# A minibinder on the helical face of a Cyberlindnera dsRNA-binding domain-like protein

The binder covers a mostly helical surface of a dsRNA-binding domain-like protein from Cyberlindnera, where lysines lie among nonpolar and small polar side chains. The starting design has 64 residues and meets this surface with two helices and a loop. All structures and effects described here come from computation, and none has been confirmed by experiment.

Target sequence: MEGGGGGEDQGPWNTTLFPDVEQLELLLEGDWCDRPASTWAIKKSGTLQAKVEAFTREHAHRRPKFVSRVEVPFNKLISFANESFGHDGWSTEVVDIKVLRAQSTGDGDCERHSLAVETTVRVTLKDGTHHSGTGLGVSENLPQKSMAFSKAKKEAITDGIKNCIRGFGELVLAHEEKLRKGYYTEGGLFD

Starting binder sequence: DDDSEELEEELYKLLIELNKKDSKIAEYLIYLYDKMWDEKGGFVTQDDWDYFIELVEEALEELR

This is the structural model for those sequences.
């Protein structure tokens, strides 16, 4: 049931338990909606979203049928962000790292370690606009705990950055929906 | 057309092989890789991957 006997560290991070993945999704998305984005941020996020959509369309026919969505590789997403926001126009920060699950099996030379790691990543644009996203990384059956943590942490950070960048595109879509529905009396004329 | 995920998986496969021969050396190379990765904020280049792959391959050859 529970993985572990715990240390009893009294810092703020010690109150964290191993939540399940569905609760993680509930935590992802409140922050962006509470802050008005500048016209610059909306335009640049729109440019980013257009690049993501063009890549997705170009590669849709090459995807195996068992993959439900075309996935944009991390390096491509970074390139799109650099092109859209400028090399100096955005930054990333890892805000938190949590171990969601840790399991060790076997003994002696047969000991194997598996970890699930969650990160919270924040991407901040040069106008102060920011979006936070959660990343998940998993390692399984590795012979050293340090190797298992290393792999899971890196996957979680990479996934978190990707989710933050995709979050800016969702802001643009939400903004366009508000414009179409008439939420802004004069705000619909950015084209 | 970046192969970074494939290169990282290859690095871990080599580290697992190295761990079979000498777990302390494998742990040290994992530490060095983590340090470099953290200093770059995760923006690791193909030259960086090639460097560490070569480093692990050299360690494997020395321990053959």

The central target stretch runs from P143 and Q144 along a helix bearing M147, S150, K151, K154 and I157. Target F74, N75 and I78 form an adjoining patch. Each candidate is made from the current lead, initially the starting design, and compared with it. Replacements always name binder residues.

## 1. Y12F/G41N

Y12, in the first helix, packs against target M147 and K151 and hydrogen-bonds to S150 and the K151 backbone. Loop residue G41 has no steady contact. The predicted effect of Y12F/G41N on binding is strongly negative, with no reliable pose. Phenylalanine keeps the ring but lacks the hydroxyl, so lost hydrogen bonding is a plausible cause, though G41N may contribute.

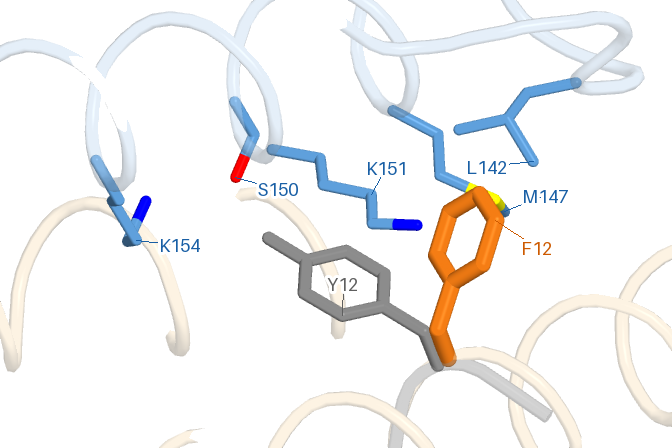
Y12F overlaid on the lead's pose near target M147, S150 and K151, with the old side chain gray, the new one orange and target residues blue. Only one of the repeated predictions is pictured each time, with dashes for its possible hydrogen bonds; the text counts only contacts that most of the models share.

## 2. N19Y/G41N

N19, late in the first helix, lies against target P143 and Q144 and hydrogen-bonds to Q144; G41 is again replaced. The predicted binding call for N19Y/G41N is a loss. Y19 keeps the packing without the hydrogen bond, binder S23 loses its backbone bond to Q144, and N41 only grazes target T92 and I161. The missing bonds may explain the decline. Since a pose survives with G41N, Y12F looks the likelier culprit in candidate 1.

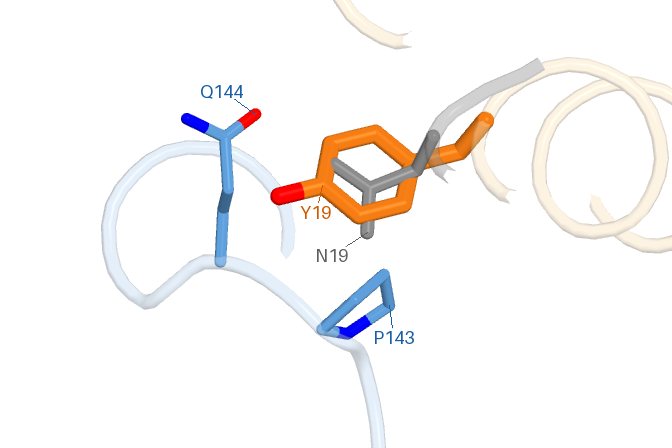
N19Y beside target P143 and Q144.

## 3. I30L/F43N

I30, in the second helix, rests on target M147, and loop residue F43 on F74 and I78. For I30L/F43N, the computed call is better, and this becomes the current lead.

L30 reaches both M147 and S150, while N43 only brushes F74, N75 and I78. Binder S4 loses its hydrogen bond to N75, and N19 its packing on P143. Leucine suits helices and may fit better around the methionine, but the two replacements cannot be credited separately.

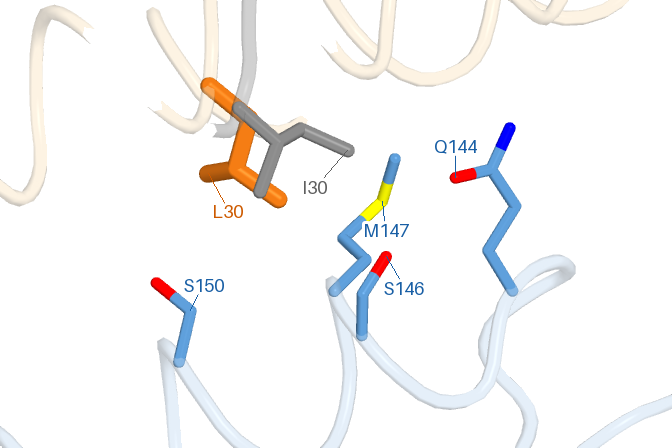
I30L among target Q144, S146, M147 and S150.

## 4. L15R/G42K

L15, in the first helix, skims target M147, and loop residue G42 skims F74 and N75. The modelled effect of L15R/G42K is strongly negative, and no dependable complex emerges. Both replacements add positive charge facing a lysine-rich surface, and losing glycine may also strain the loop.

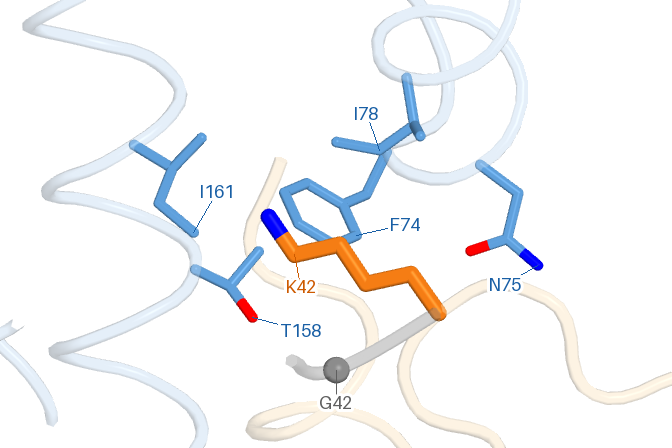
G42K overlaid on the lead's pose near target F74, N75 and I78.

## 5. D1S/L15V

D1, at the binder's amino terminus, lightly touches target N75, as L15 does M147. The predicted call for D1S/L15V is a large loss, with the binder's placement uncertain. Such faint contacts do not explain this, although valine is less favorable in a helix than leucine.

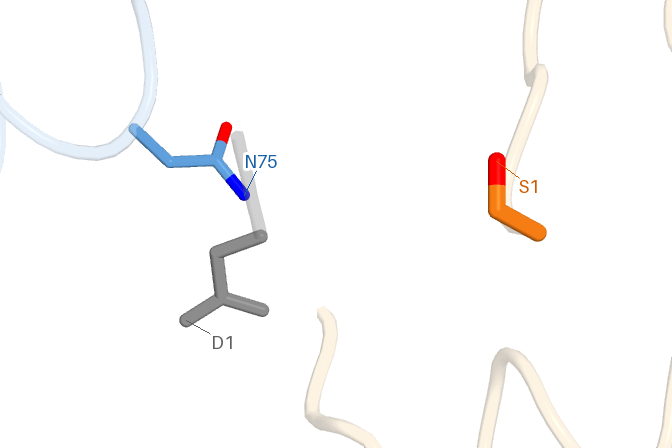
D1S overlaid on the lead's pose beside target N75.

## 6. N19Y/D34N

N19 packs against and hydrogen-bonds to target Q144. D34, in the second helix, hydrogen-bonds to S150 and forms a salt bridge with K154. N19Y/D34N is predicted to be much worse and has no credible pose. Asparagine is similar in size to aspartate but neutral. Because N19Y retains a pose in candidate 2, the missing charge opposite K154 is the stronger suspect.

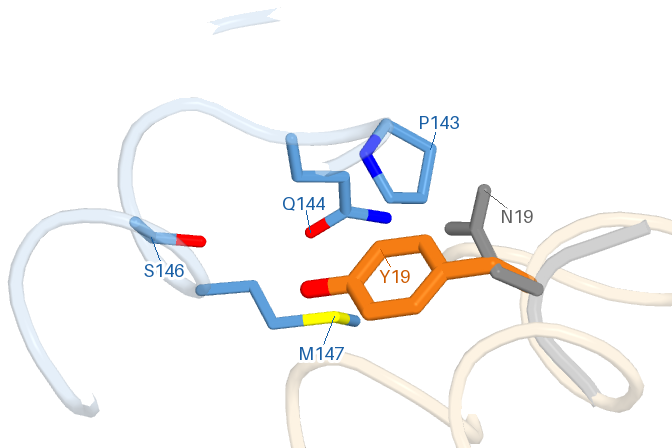
N19Y overlaid on the lead's pose near target P143, Q144 and M147.

## 7. D34Y/N43Q

D34 links to target S150 and K154, while N43 sits loosely by F74, N75 and I78. The expected effect of D34Y/N43Q on binding is sharply negative, leaving the pose unresolved. Tyrosine removes the charge and adds bulk. As with D34N, a lost salt bridge would fit, though the longer Q43 could also matter.

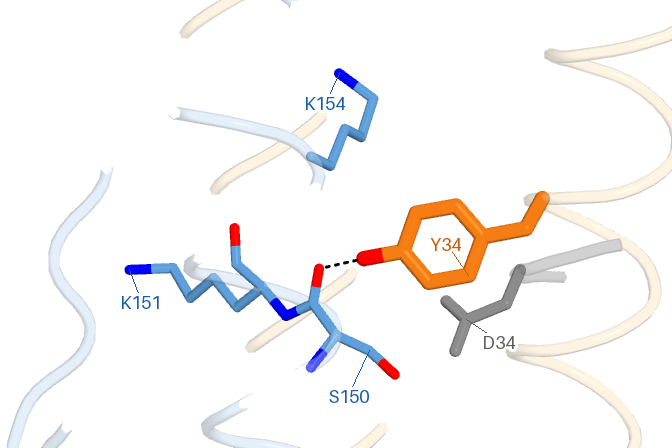
D34Y beside target S150, K151 and K154.

## 8. E9W/L15M

E9, in the first helix, forms a salt bridge with target K151, and L15 lies at the edge of M147. The computed call for E9W/L15M is a heavy loss, without a trustworthy pose. Tryptophan cannot balance the lysine's charge, which may matter more than the mild exchange of leucine for methionine.

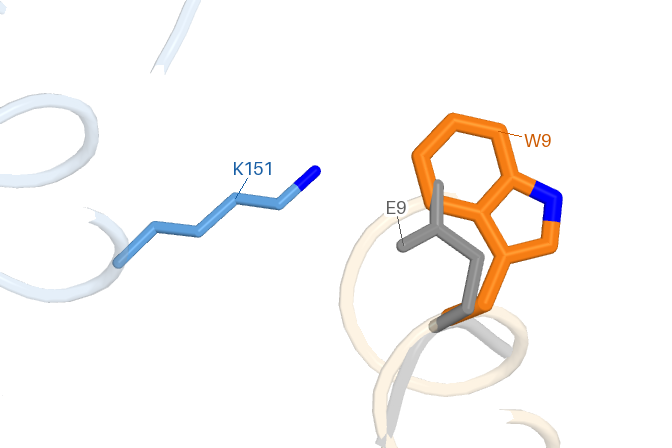
E9W overlaid on the lead's pose beside target K151.

## 9. D2L/W37E

D2 makes no lasting target contact, whereas W37, in the second helix, packs against target K154 and I157. For D2L/W37E, the prediction is far worse, and the binder finds no clear position. Glutamate might pair with lysine, but it probably cannot replace a broad ring covering isoleucine and the lysine's hydrocarbon chain.

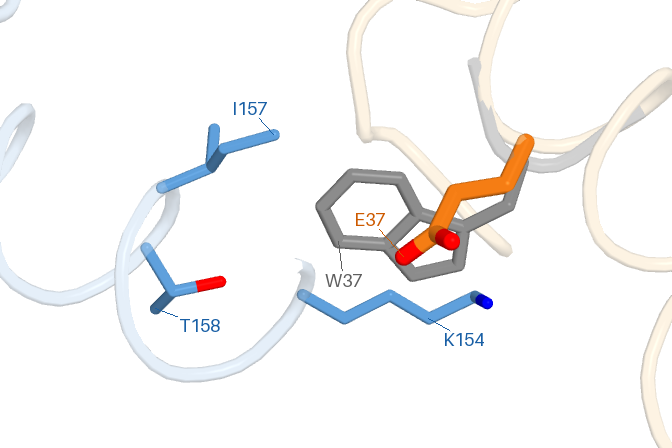
W37E overlaid on the lead's pose near target K154, I157 and T158.

## 10. L15Y/S23K

L15 is marginally in contact with target M147, and S23, early in the second helix, hydrogen-bonds through its backbone to Q144. The predicted effect of L15Y/S23K is strongly negative, with no convincing pose. Larger side chains may disturb the junction of the helices. Every L15 replacement so far accompanies a large loss, suggesting a structural role, though none is tested alone.

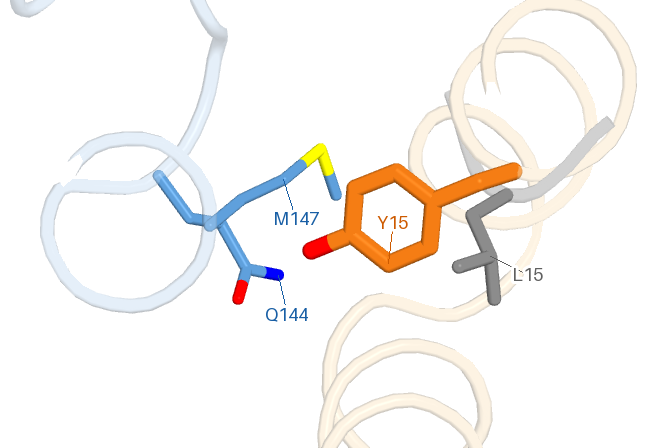
L15Y overlaid on the lead's pose near target Q144 and M147.

## 11. D2L/I16F

D2 has no stable partner, and I16, in the first helix, packs on target P143. The modelled call for D2L/I16F is a large loss, and the complex is poorly defined. A phenyl ring may crowd the target loop, although D2L, shared with candidate 9, cannot be cleared.

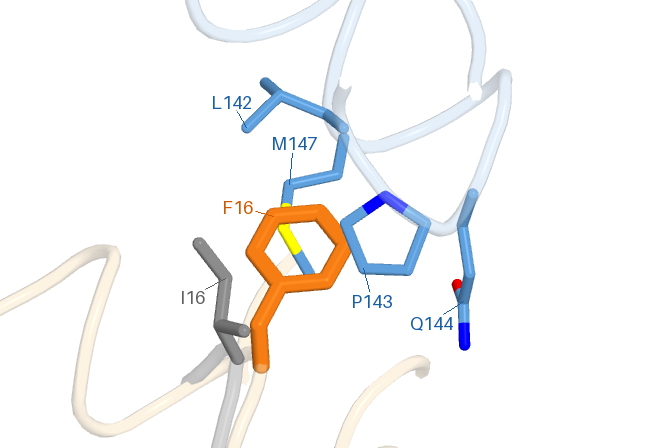
I16F overlaid on the lead's pose near target L142, P143 and M147.

## 12. I16S/K20D

I16 rests on target P143, while K20, one helical turn along, has no regular contact. I16S/K20D is predicted to bind better and becomes the current lead.

S16 still touches P143, D20 forms a salt bridge with target R112, and L15 now packs on M147. Against this, binder E8 and E9 approach the like-charged target E155, and the S23 bond to Q144 and the D38 salt bridge with target K153 disappear. Reversing the charge near an arginine is a likely benefit, and the smaller serine may ease the fit, but neither is isolated.

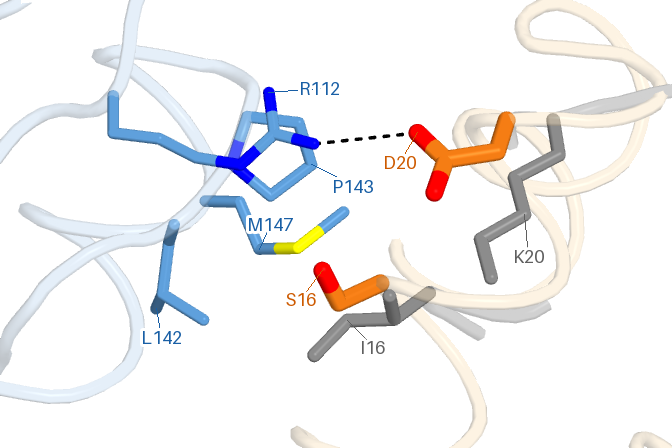
I16S and K20D near target R112, L142, P143 and M147.

## 13. Y12N/E27D

Y12 packs on target M147 and K151 and hydrogen-bonds to S150. E27, in the second helix, packs against and hydrogen-bonds to Q144. The computed effect of Y12N/E27D is strongly negative, and no pose can be trusted. Both side chains remain polar but shorten, so they may fall short of their partners; N12 also lacks a ring for packing.

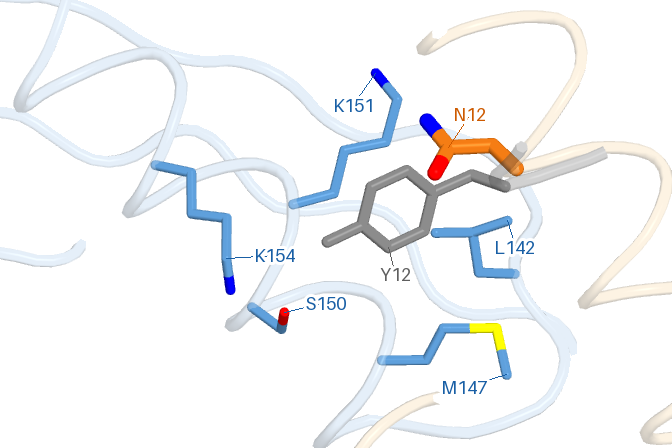
Y12N overlaid on the lead's pose near target M147, S150 and K151.

## 14. Y12F/G41N

This pair returns on the current lead, where Y12 contacts target M147, S150 and K151 and G41 has no steady partner. The predicted call is again a large loss with an unreliable pose. The intervening gains apparently do not compensate, consistent with a continuing need for the tyrosine hydroxyl.

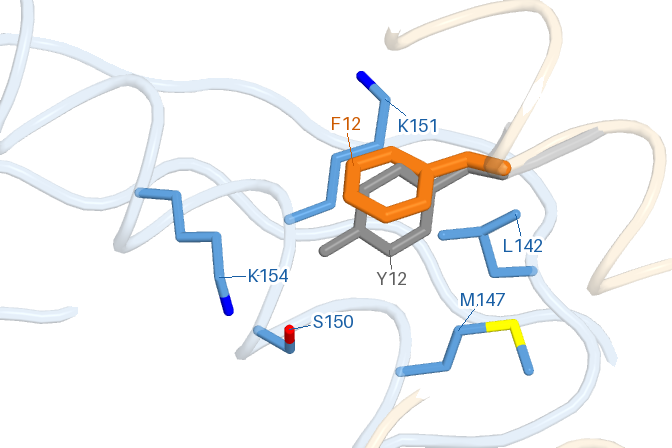
Y12F overlaid on the lead's pose near target M147, S150 and K154.

## 15. D1S/L11I

D1 now grazes target P73 and K76, and L11, in the first helix, has no consistent contact. For D1S/L11I, the modelled call is better, making it the current lead.

S1 brushes target E71, and I11 remains off the interface. Y12, however, gains packing on S150 and hydrogen bonds to K154 and the K151 backbone, while E8 no longer lies close to E155. The benefit seems indirect, perhaps a subtle reseating of the helix. The presence of D1S here also points toward L15V as the problem in candidate 5.

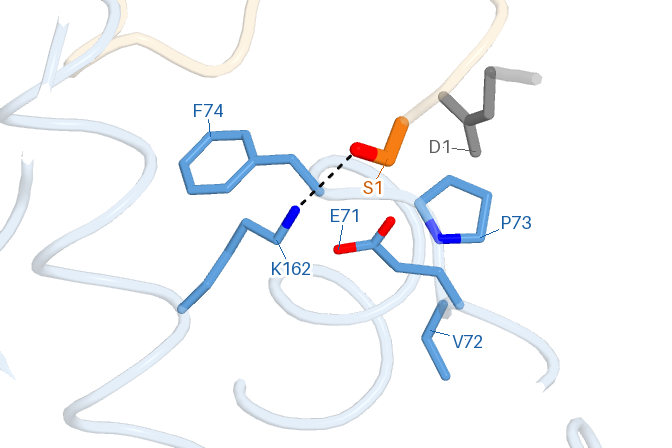
D1S near target E71, P73 and F74, with the previous binder overlaid on the new pose.

## 16. Y12F/E27K

Y12 now engages target M147, S150, K151 and K154, and E27 packs on Q144. The predicted effect of Y12F/E27K is strongly negative. The pose shifts, placing F12 against target P64 and leaving K27 without a steady contact. Y12F thus accompanies a large loss with a different partner replacement, strengthening the case for the hydroxyl.

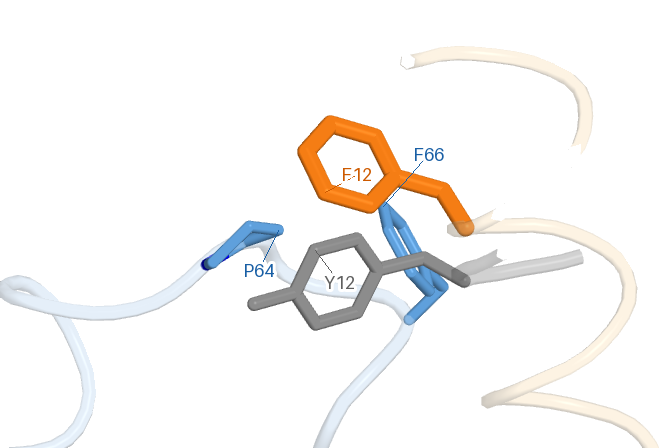
Y12F near target P64 and F66, with the previous binder overlaid on the new pose.

## 17. N19Y/E27K

N19 packs on target P143 and Q144 and hydrogen-bonds to Q144, which E27 also touches. The predicted call for N19Y/E27K is essentially no change, so the current lead stays.

Y19 loses the hydrogen bond but extends its packing to M147, and K27 still lies on Q144. The added packing, absent in candidate 2, may offset the lost bond. E27K is tolerated in this pairing, which further implicates Y12F in candidate 16.

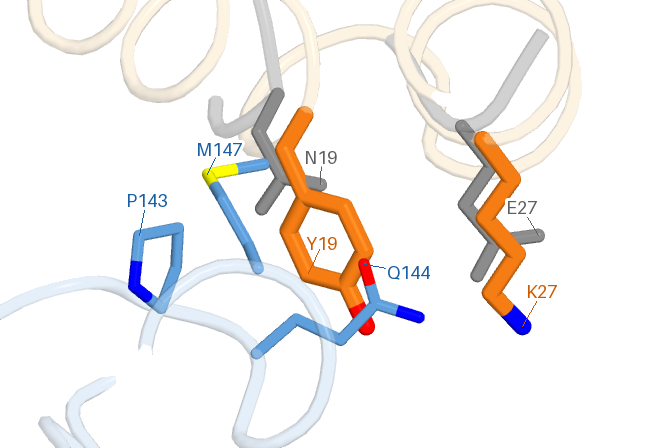
N19Y and E27K near target P143, Q144 and M147.

## The final design and what the target favors

Candidate 15 is the best design overall. It carries D1S/L11I/I16S/K20D/I30L/F43N and is predicted to bind far better than the starting design, with a confidently modelled interface.

Final binder sequence: SDDSEELEEEIYKLLSELNDKDSKIAEYLLYLYDKMWDEKGGNVTQDDWDYFIELVEEALEELR

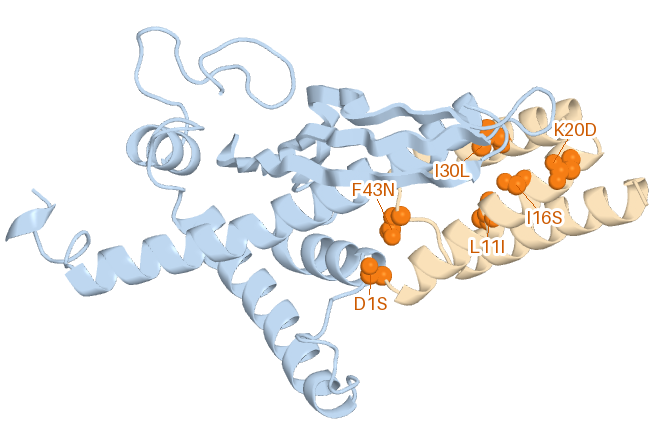
The final complex, with the target pale blue, the binder pale orange and side chains that differ from the start as orange spheres.

The predictions favor tyrosine at binder position 12, offering both a ring and a hydroxyl to target M147, S150, K151 and K154. They favor acidic residues opposite the target's basic ones: E9 for K151, D34 for K154 and D20 for R112. Binder L15 and L30 cover M147, while Y33 and W37 lie along K154, with W37 reaching I157. At the edges, the small S16 meets P143, N19 hydrogen-bonds to Q144, and N43 and the V44 backbone hydrogen-bond to N75. Positions 19 and 27 appear to allow some variation.

Because replacements come in pairs, individual assignments remain inferences. On that basis, the predictions argue against removing the hydroxyl or ring of Y12, neutralizing E9 or D34, trading W37 for an acid, enlarging position 16 or replacing L15.